Engineer: The target is large ribosomal subunit protein uL24 from a Legionellales bacterium.

Target sequence: MAMNKIQKSDTVVVLAGKEKGKTGVVQKLDGDYAVVEGLNMLTHYVKRDQQRGTEGALKKMEAPIHLSNLAYYDTKEKKPVKIGFKVLSDGAKIRYNKRTKKEVGK

Starting nanobody sequence: QVKLEESGGGLVQAGGSLRLSCAASGSTSFIGDMGWFRQAPGKEREFVADIQLLSGTTYYADSVKGRFTIYRDNYKNTVYLQMNSLKPEDTAVYYCNAFDTFRRRDYWGQGTQVTVSS

The two are predicted to dock like this:
Amino acid sequence: MAMNKIQKSDTVVVLAGKEKGKTGVVQKLDGDYAVVEGLNMLTHYVKRDQQRGTEGALKKMEAPIHLSNLAYYDTKEKKPVKIGFKVLSDGAKIRYNKRTKKEVGK
Amino acid sequence: QVKLEESGGGLVQAGGSLRLSCAASGSTSFIGDMGWFRQAPGKEREFVADIQLLSGTTYYADSVKGRFTIYRDNYKNTVYLQMNSLKPEDTAVYYCNAFDTFRRRDYWGQGTQVTVSS
């Protein structure tokens, strides 16, 4: 039963650090890390600056965030969510909001 | 570790077209962008084109705008460079580049030769 609490396309909130309280949509996950749109931005120098000074010489892109620093975010309640798992009558596994008991991630 | 493998180079007459491919393998989950640089004999390596993998935003050197198009396969870690209206000045070894945002490291392919005859 390897279902993750946080999945691609979830909205999440950052729990600690310089991005604390910010939200964004998960774009990619691998292992204990996720890439979240607009969060944990880094600047990468593209070596072409030495030749032309063209636009995009310094590029911002999302660096991965450790999952321990993220929580599922309910955009309607504007609150972090504790996630539970359950198996439906047809055998499908779903995630649900432990407080409201409603399925999350549609 | 990321390994980049270029293909699609060759000899073509001026005005012709080629498509380069770059396949990434290994620890590719956090590559932020992929792109192409080129180096002609006796010259420094220069930027050609780049694509941001998350947003799909593309960037081009002025010398190739309107002639070259970079794009990616969303289901594979492969980036393509469509090169149209090729000129002798485009003759170079073309290198694929990828930036790993987790390791903060650039990776480079071995290069593929493109030769445009007049």
């Amino acid at each position: 039963m390897a279902m993750n609490k946080i999945q691609k396309s979830d909205t999440v909130v950052v729990l600690a650090g310089k991005e604390k309280g910010k939200t964004g949509v998960v774009q990619k996950l691998d292992g204990d890390y996720a890439v979240v749109e607009g969060l944990n931005m880094l600047t990468h120098y593209v070596k072409r600056d030495q030749q032309r000074g063209t636009e995009g010489a310094l590029k911002k892109m999302e660096a991965p965030i450790h999952l321990s620093n993220l929580a599922y975010y309910d955009t309607k309640e504007k609150k972090p969510v504790k996630i539970g798992f359950k198996v439906l009558s047809d055998g499908a596994k779903i995630r649900y909001n432990k407080r409201t008991k409603k399925e999350v991630g549609k | 570790q990321v390994k980049l493998e270029e293909s699609g180079g060759g000899l073509v007459q001026a005005g012709g077209s080629l498509r380069l491919s770059c396949a990434a393998s290994g620890s590719t989950s956090f590559i932020g962008d992929m792109g192409w640089f080129r180096q002609a004999p006796g010259k420094e390596r220069e930027f050609v084109a780049d694509i941001q993998l998350l947003s799909g935003t593309t960037y081009y050197a002025d010398s190739v705008k309107g002639r070259f198009t970079i794009y990616r396969d969303n289901y594979k870690n492969t980036v393509y460079l469509q090169m149209n209206s090729l000129k002798p000045e485009d003759t170079a070894v073309y290198y694929c580049n990828a930036f790993d945002t987790f390791r903060r490291r650039d990776y480079w392919g071995q290069g593929t030769q493109v030769t445009v005859s007049s």

Analyst: All structures and binding outcomes here are computer predictions, not measurements.

Engineer: Numbering sequentially along each chain, what does F30L in the binder's CDR1 do to binding?

Analyst: It sharply weakens predicted binding. The binder's Phe30 rests against the target's Asp30, Tyr33, Val35 and Pro64, whereas the leucine design cannot be placed reliably. A broad aromatic ring probably covers this patch better than a smaller, branched side chain.

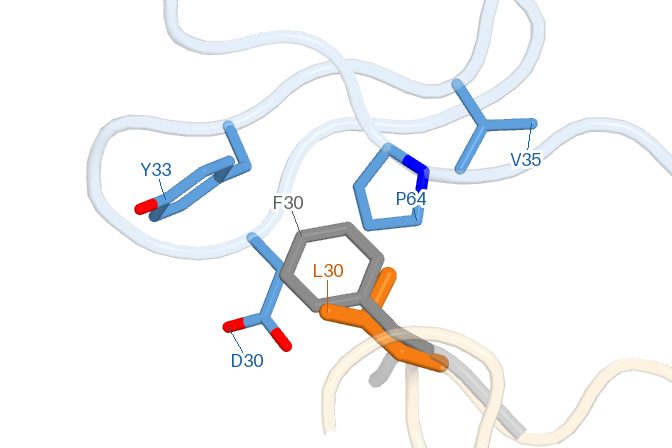
F30L beside the target's Asp30, Tyr33, Val35 and Pro64, with the old side chain gray, the new one orange and target residues blue. In every panel, a dashed line is a polar contact in that particular model; the text counts only contacts that most of the models share.

Engineer: Does D50Q in CDR2 impair binding?

Analyst: Yes, modelled binding is impaired. The binder's Asp50 forms a salt bridge with the target's Lys59. Glutamine still touches that lysine but is neutral, so the lost charge pairing is the likely cost.

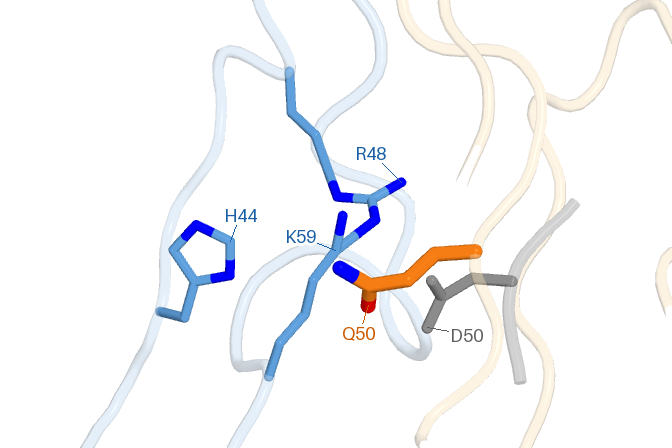
D50Q with the target's His44, Arg48 and Lys59.

Engineer: Does S29T in CDR1 help or hurt?

Analyst: Neither, as predicted. Threonine retains a hydroxyl and, like serine, hydrogen bonds to the target's Asp30 and through the backbone to its Lys28. The pose shifts and the binder's Ile31 adds a backbone hydrogen bond to Lys28, without a clear benefit. The parent sequence keeps serine.

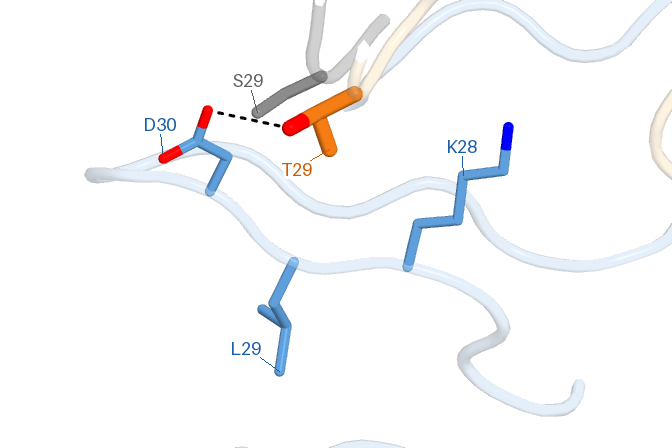
S29T with the target's Lys28, Leu29 and Asp30.

Engineer: Does L54T in CDR2 make the association less stable?

Analyst: Yes, it is expected to become less stable. The binder's Leu54 lies against the target's Gln27, and threonine yields no dependable pose. It may be too short and polar to replace that contact.

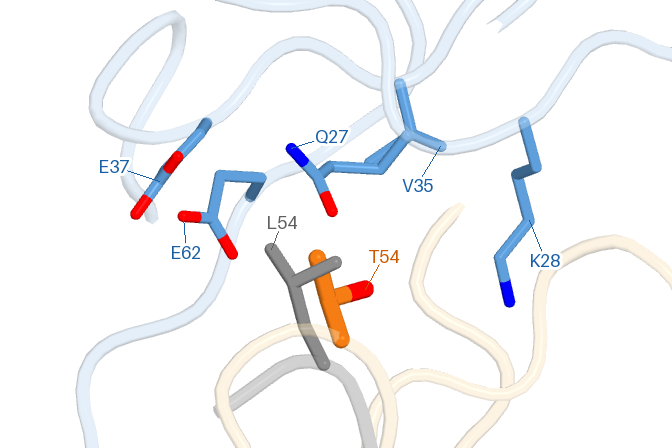
L54T with the target's Gln27, Lys28, Val35, Glu37 and Glu62.

Engineer: Is binding lower or higher after Y59F in CDR2 together with F102L in CDR3?

Analyst: Higher, by prediction, and this design becomes the parent sequence. The binder's Phe59 keeps tyrosine's contact with the target's Lys59 and adds Gly56, while the binder's Leu102 covers the target's Tyr33 and Pro64 as phenylalanine does. The binder's Phe37 also meets the target's Val46, and its Gln52 hydrogen bonds to the target's Lys60 backbone. Neither substitution can be credited alone.

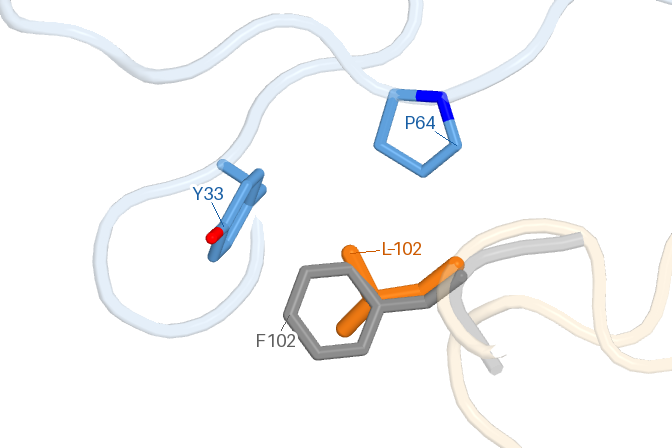
F102L with the target's Tyr33 and Pro64.

Engineer: What does S29Q do to binding?

Analyst: It weakens computed binding. The backbone bond to the target's Lys28 survives, but the hydrogen bond to its Asp30 disappears. Glutamine's polar group probably sits too far out to stand in for a short hydroxyl side chain.

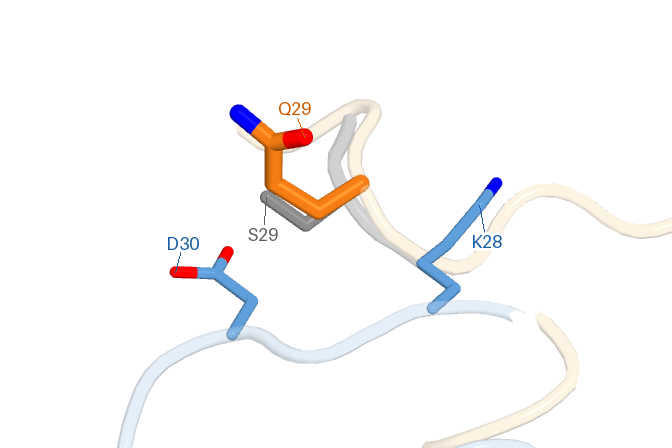
S29Q with the target's Lys28 and Asp30.

Engineer: Does D33L in CDR1 impair binding?

Analyst: No, it improves predicted binding and joins the parent sequence. The binder's Asp33 pairs with the target's Lys59 and touches its Met61; leucine keeps only the methionine contact. The binder's Thr101 gains the target's Leu42, while its Gln52 loses the backbone bond and its Asp50 packs less against Lys59 but retains that salt bridge. A nonpolar neighbour for Met61 seems worth more than a second charge partner for the lysine.

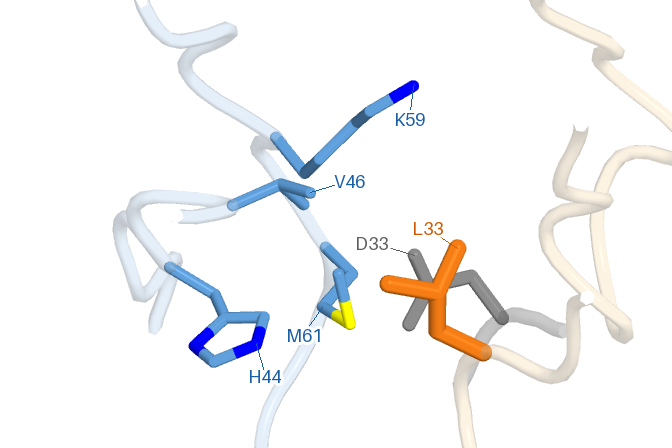
D33L with the target's His44, Val46, Lys59 and Met61.

Engineer: Do F99W and D106F, both in CDR3, help or hurt?

Analyst: They hurt predicted binding badly. The binder's Phe99 sits against the target's Leu42, His44 and Met61, but tryptophan only grazes the last two. The binder's Phe106 reaches the target's Val46, where aspartate merely brushes His44, and its Gln52 gains Met61. However, the binder's Thr101 and Arg104 both leave Leu42, and Thr101 also leaves Met61. The added bulk may unseat the loop, though the two effects cannot be separated.

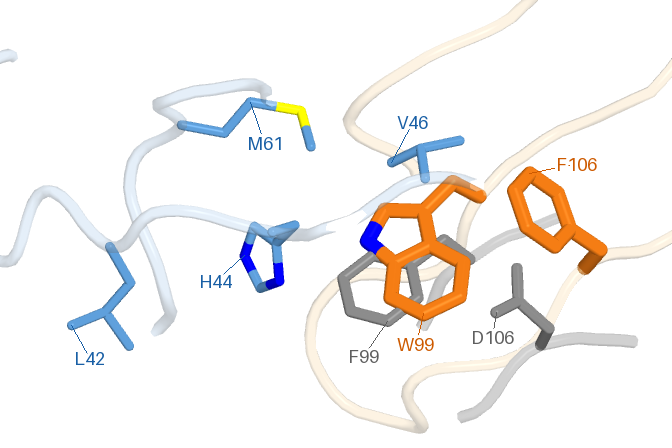
F99W and D106F with the target's Leu42, His44, Val46 and Met61.

Engineer: Does G32T in CDR1 make the association less stable?

Analyst: Yes, much less stable in the model. Both glycine and threonine hardly reach the target's Met61, and the binder's Phe59 even gains contact with the target's Lys59, so the contacts do not explain it. The loop may need a backbone shape that glycine permits.

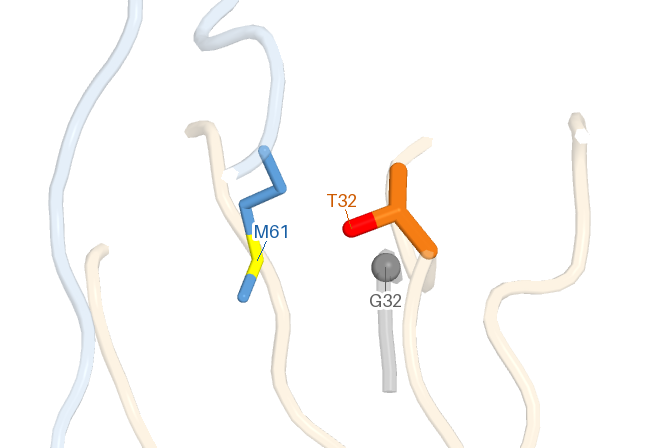
G32T with the target's Met61.

Engineer: Is binding lower or higher after Q52Y in CDR2 combined with D106F?

Analyst: Lower, as computed. The parent's Gln52 only skims the target's Lys59, Lys60 and Met61, whereas tyrosine lies against both lysines and hydrogen bonds to the Lys60 backbone. But the binder's Phe106 finds no lasting partner, and its Phe99 loses the target's His44. Both designs containing D106F fare worse, which casts suspicion on it without isolating it.

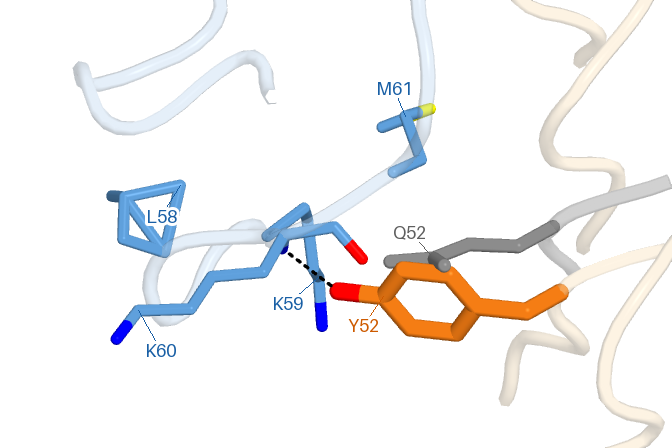
Q52Y with the target's Leu58, Lys59, Lys60 and Met61.

Engineer: What does F30G do to binding?

Analyst: It greatly weakens predicted binding, leaving no trustworthy pose. Glycine removes the ring that covers the target's Asp30, Tyr33, Val35 and Pro64. Together with the leucine result, this suggests the ring is an anchor.

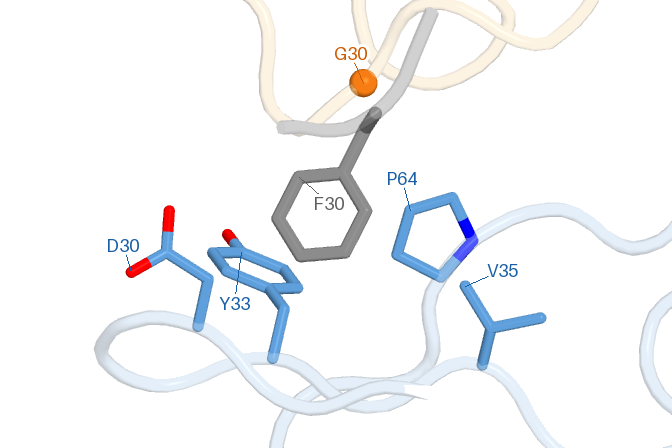
F30G laid onto the parent's pose, with the target's Asp30, Tyr33, Val35 and Pro64.

Engineer: Does F99M impair binding?

Analyst: Yes, binding is predicted to suffer. Methionine gives up the target's Leu42 and His44 and scarcely touches its Met61. Being hydrophobic is apparently not enough: phenylalanine's size and flat shape seem to fit here better than a flexible chain or, less certainly, tryptophan.

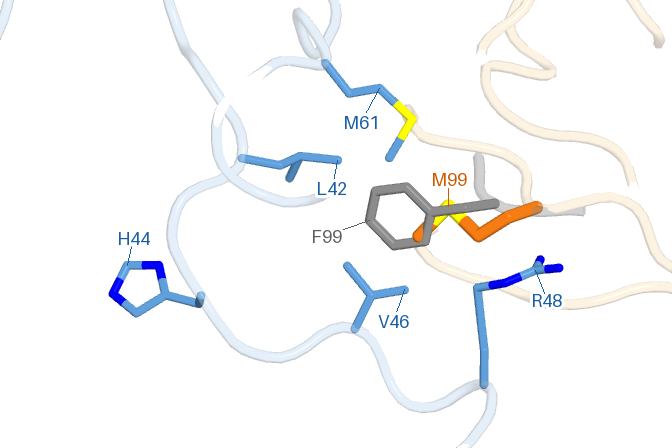
F99M with the target's Leu42, His44, Val46, Arg48 and Met61.

Engineer: Does L54F help or hurt?

Analyst: It hurts modelled binding. The ring meets the target's Val35 instead of Gln27. The binder's Asp106 gains a hydrogen bond to the target's His44, but its Thr101 loses Leu42. With threonine also worse, this site appears to prefer a medium-sized aliphatic residue.

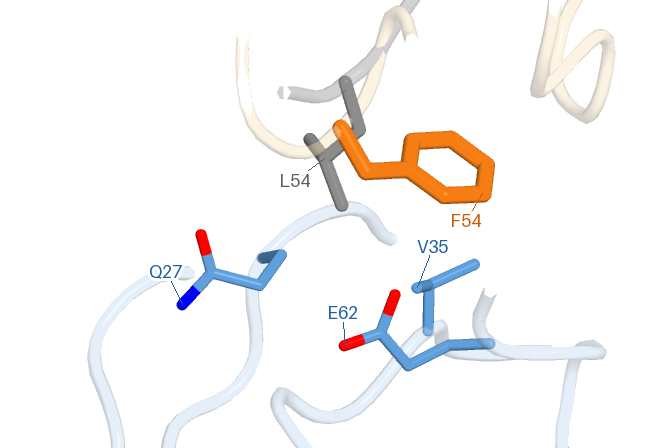
L54F with the target's Gln27, Val35 and Glu62.

Engineer: Does S29K make the association less stable?

Analyst: Yes, predicted stability falls steeply. Lysine keeps the backbone bond to the target's Lys28 and trades serine's hydrogen bond to the target's Asp30 for a salt bridge, while the binder's Asp106 bonds to the target's His44. Those contacts do not account for the drop. As with glutamine, length may be the problem, perhaps compounded by a positive charge near Lys28.

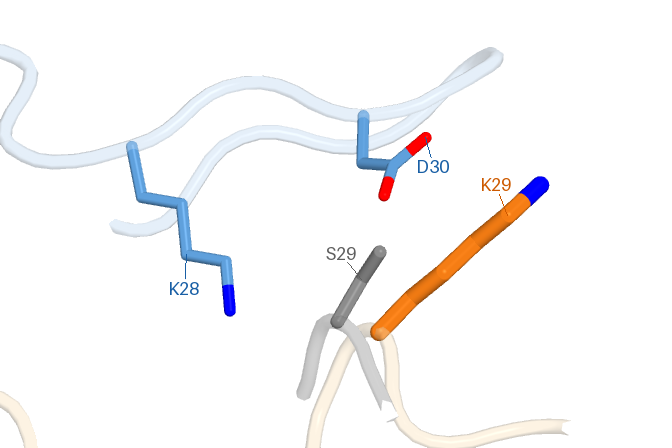
S29K with the target's Lys28 and Asp30.

Engineer: Is binding lower or higher after D50Y?

Analyst: Far lower, by prediction. Tyrosine touches the target's Val46 but sacrifices the salt bridge to its Lys59, and the binder's Glu46 comes near the like-charged target Asp49. New contacts from the binder's Gln52 and Phe59 do not compensate. As with D50Q, the missing negative charge probably matters, especially since the binder's Asp33 is now gone.

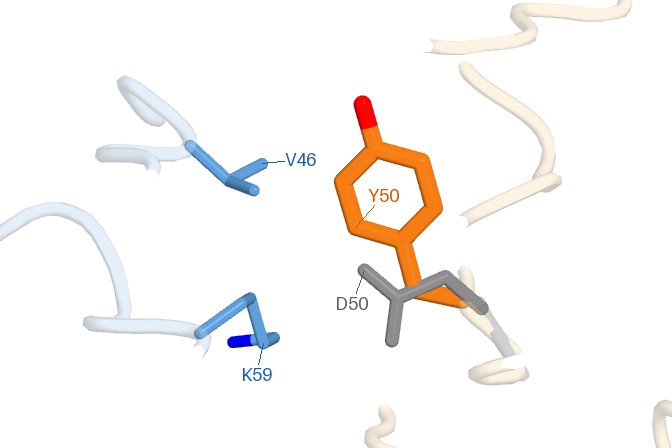
D50Y with the target's Val46 and Lys59.

Engineer: What does D106N do to binding?

Analyst: It strengthens predicted binding and enters the parent sequence. Asparagine, like aspartate, only brushes the target's His44, while the binder's Gln52 recovers its hydrogen bond to the target's Lys60 backbone. The local contacts offer little explanation; shedding a charge with no firm partner while staying small and polar may help.

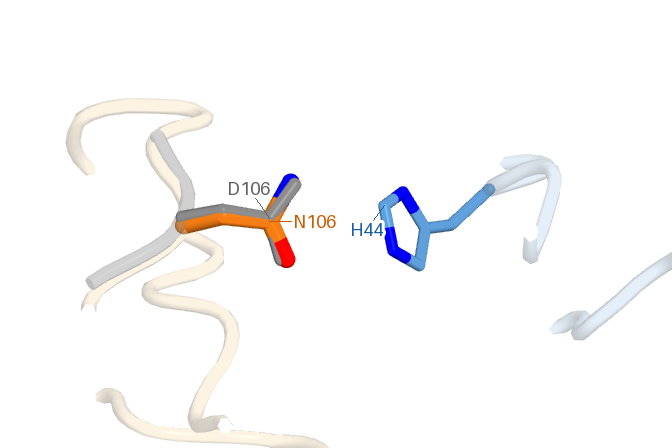
D106N with the target's His44.

Engineer: Do F59Q and L102I together impair binding?

Analyst: Yes, computed binding is severely impaired. In the parent sequence, Phe59 spreads across the target's Arg48, Glu55 and Gly56; glutamine offers just a hydrogen bond to Arg48. Isoleucine keeps leucine's contacts with the target's Tyr33 and Pro64, and the binder's Gln52 loses its backbone bond. The missing ring is the likelier cause, but isoleucine may contribute.

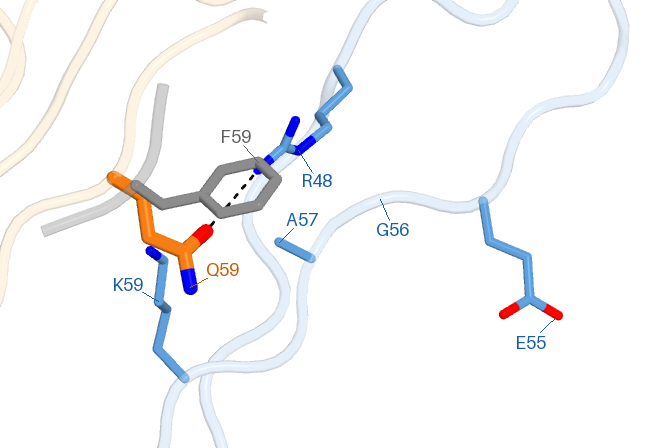
F59Q with the target's Arg48, Glu55, Gly56, Ala57 and Lys59.

Engineer: Which design is best overall?

Analyst: The one carrying D33L, Y59F, F102L and D106N. It has a confidently modelled interface and is predicted to bind far better than the starting nanobody.

Its sequence: QVKLEESGGGLVQAGGSLRLSCAASGSTSFIGLMGWFRQAPGKEREFVADIQLLSGTTFYADSVKGRFTIYRDNYKNTVYLQMNSLKPEDTAVYYCNAFDTLRRRNYWGQGTQVTVSS

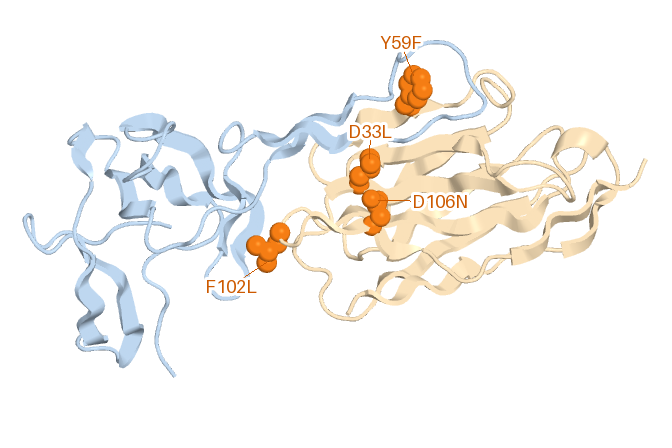
The whole final complex, with the target pale blue, the binder pale orange and side chains that differ from the start as orange spheres.

Engineer: What does this target want from a binder?

Analyst: The predictions favor closely fitted nonpolar contacts on two patches. The target's Tyr33, Val35 and Pro64 take the binder's Phe30, with Leu102 alongside. The target's Leu42, His44 and Met61 take the binder's Phe99, supported by Leu33, Thr101 and Arg104. The binder's Leu54 suits the target's Gln27, and its Phe59 covers the loop bearing Arg48, Glu55 and Gly56, though the evidence for positions 59 and 102 comes only from paired substitutions.

On the binder's polar side, they favor a short hydroxyl residue at 29 for the target's Asp30, aspartate at 50 for its Lys59, and neutral asparagine at 106, with glycine retained at 32. They argue against replacing Phe30 or Phe99, lengthening residue 29, resizing Leu54, neutralizing Asp50 or adding bulky rings to CDR3. A new salt bridge is no guarantee of better predicted binding, and a duplicate one can be worth trading for a nonpolar contact.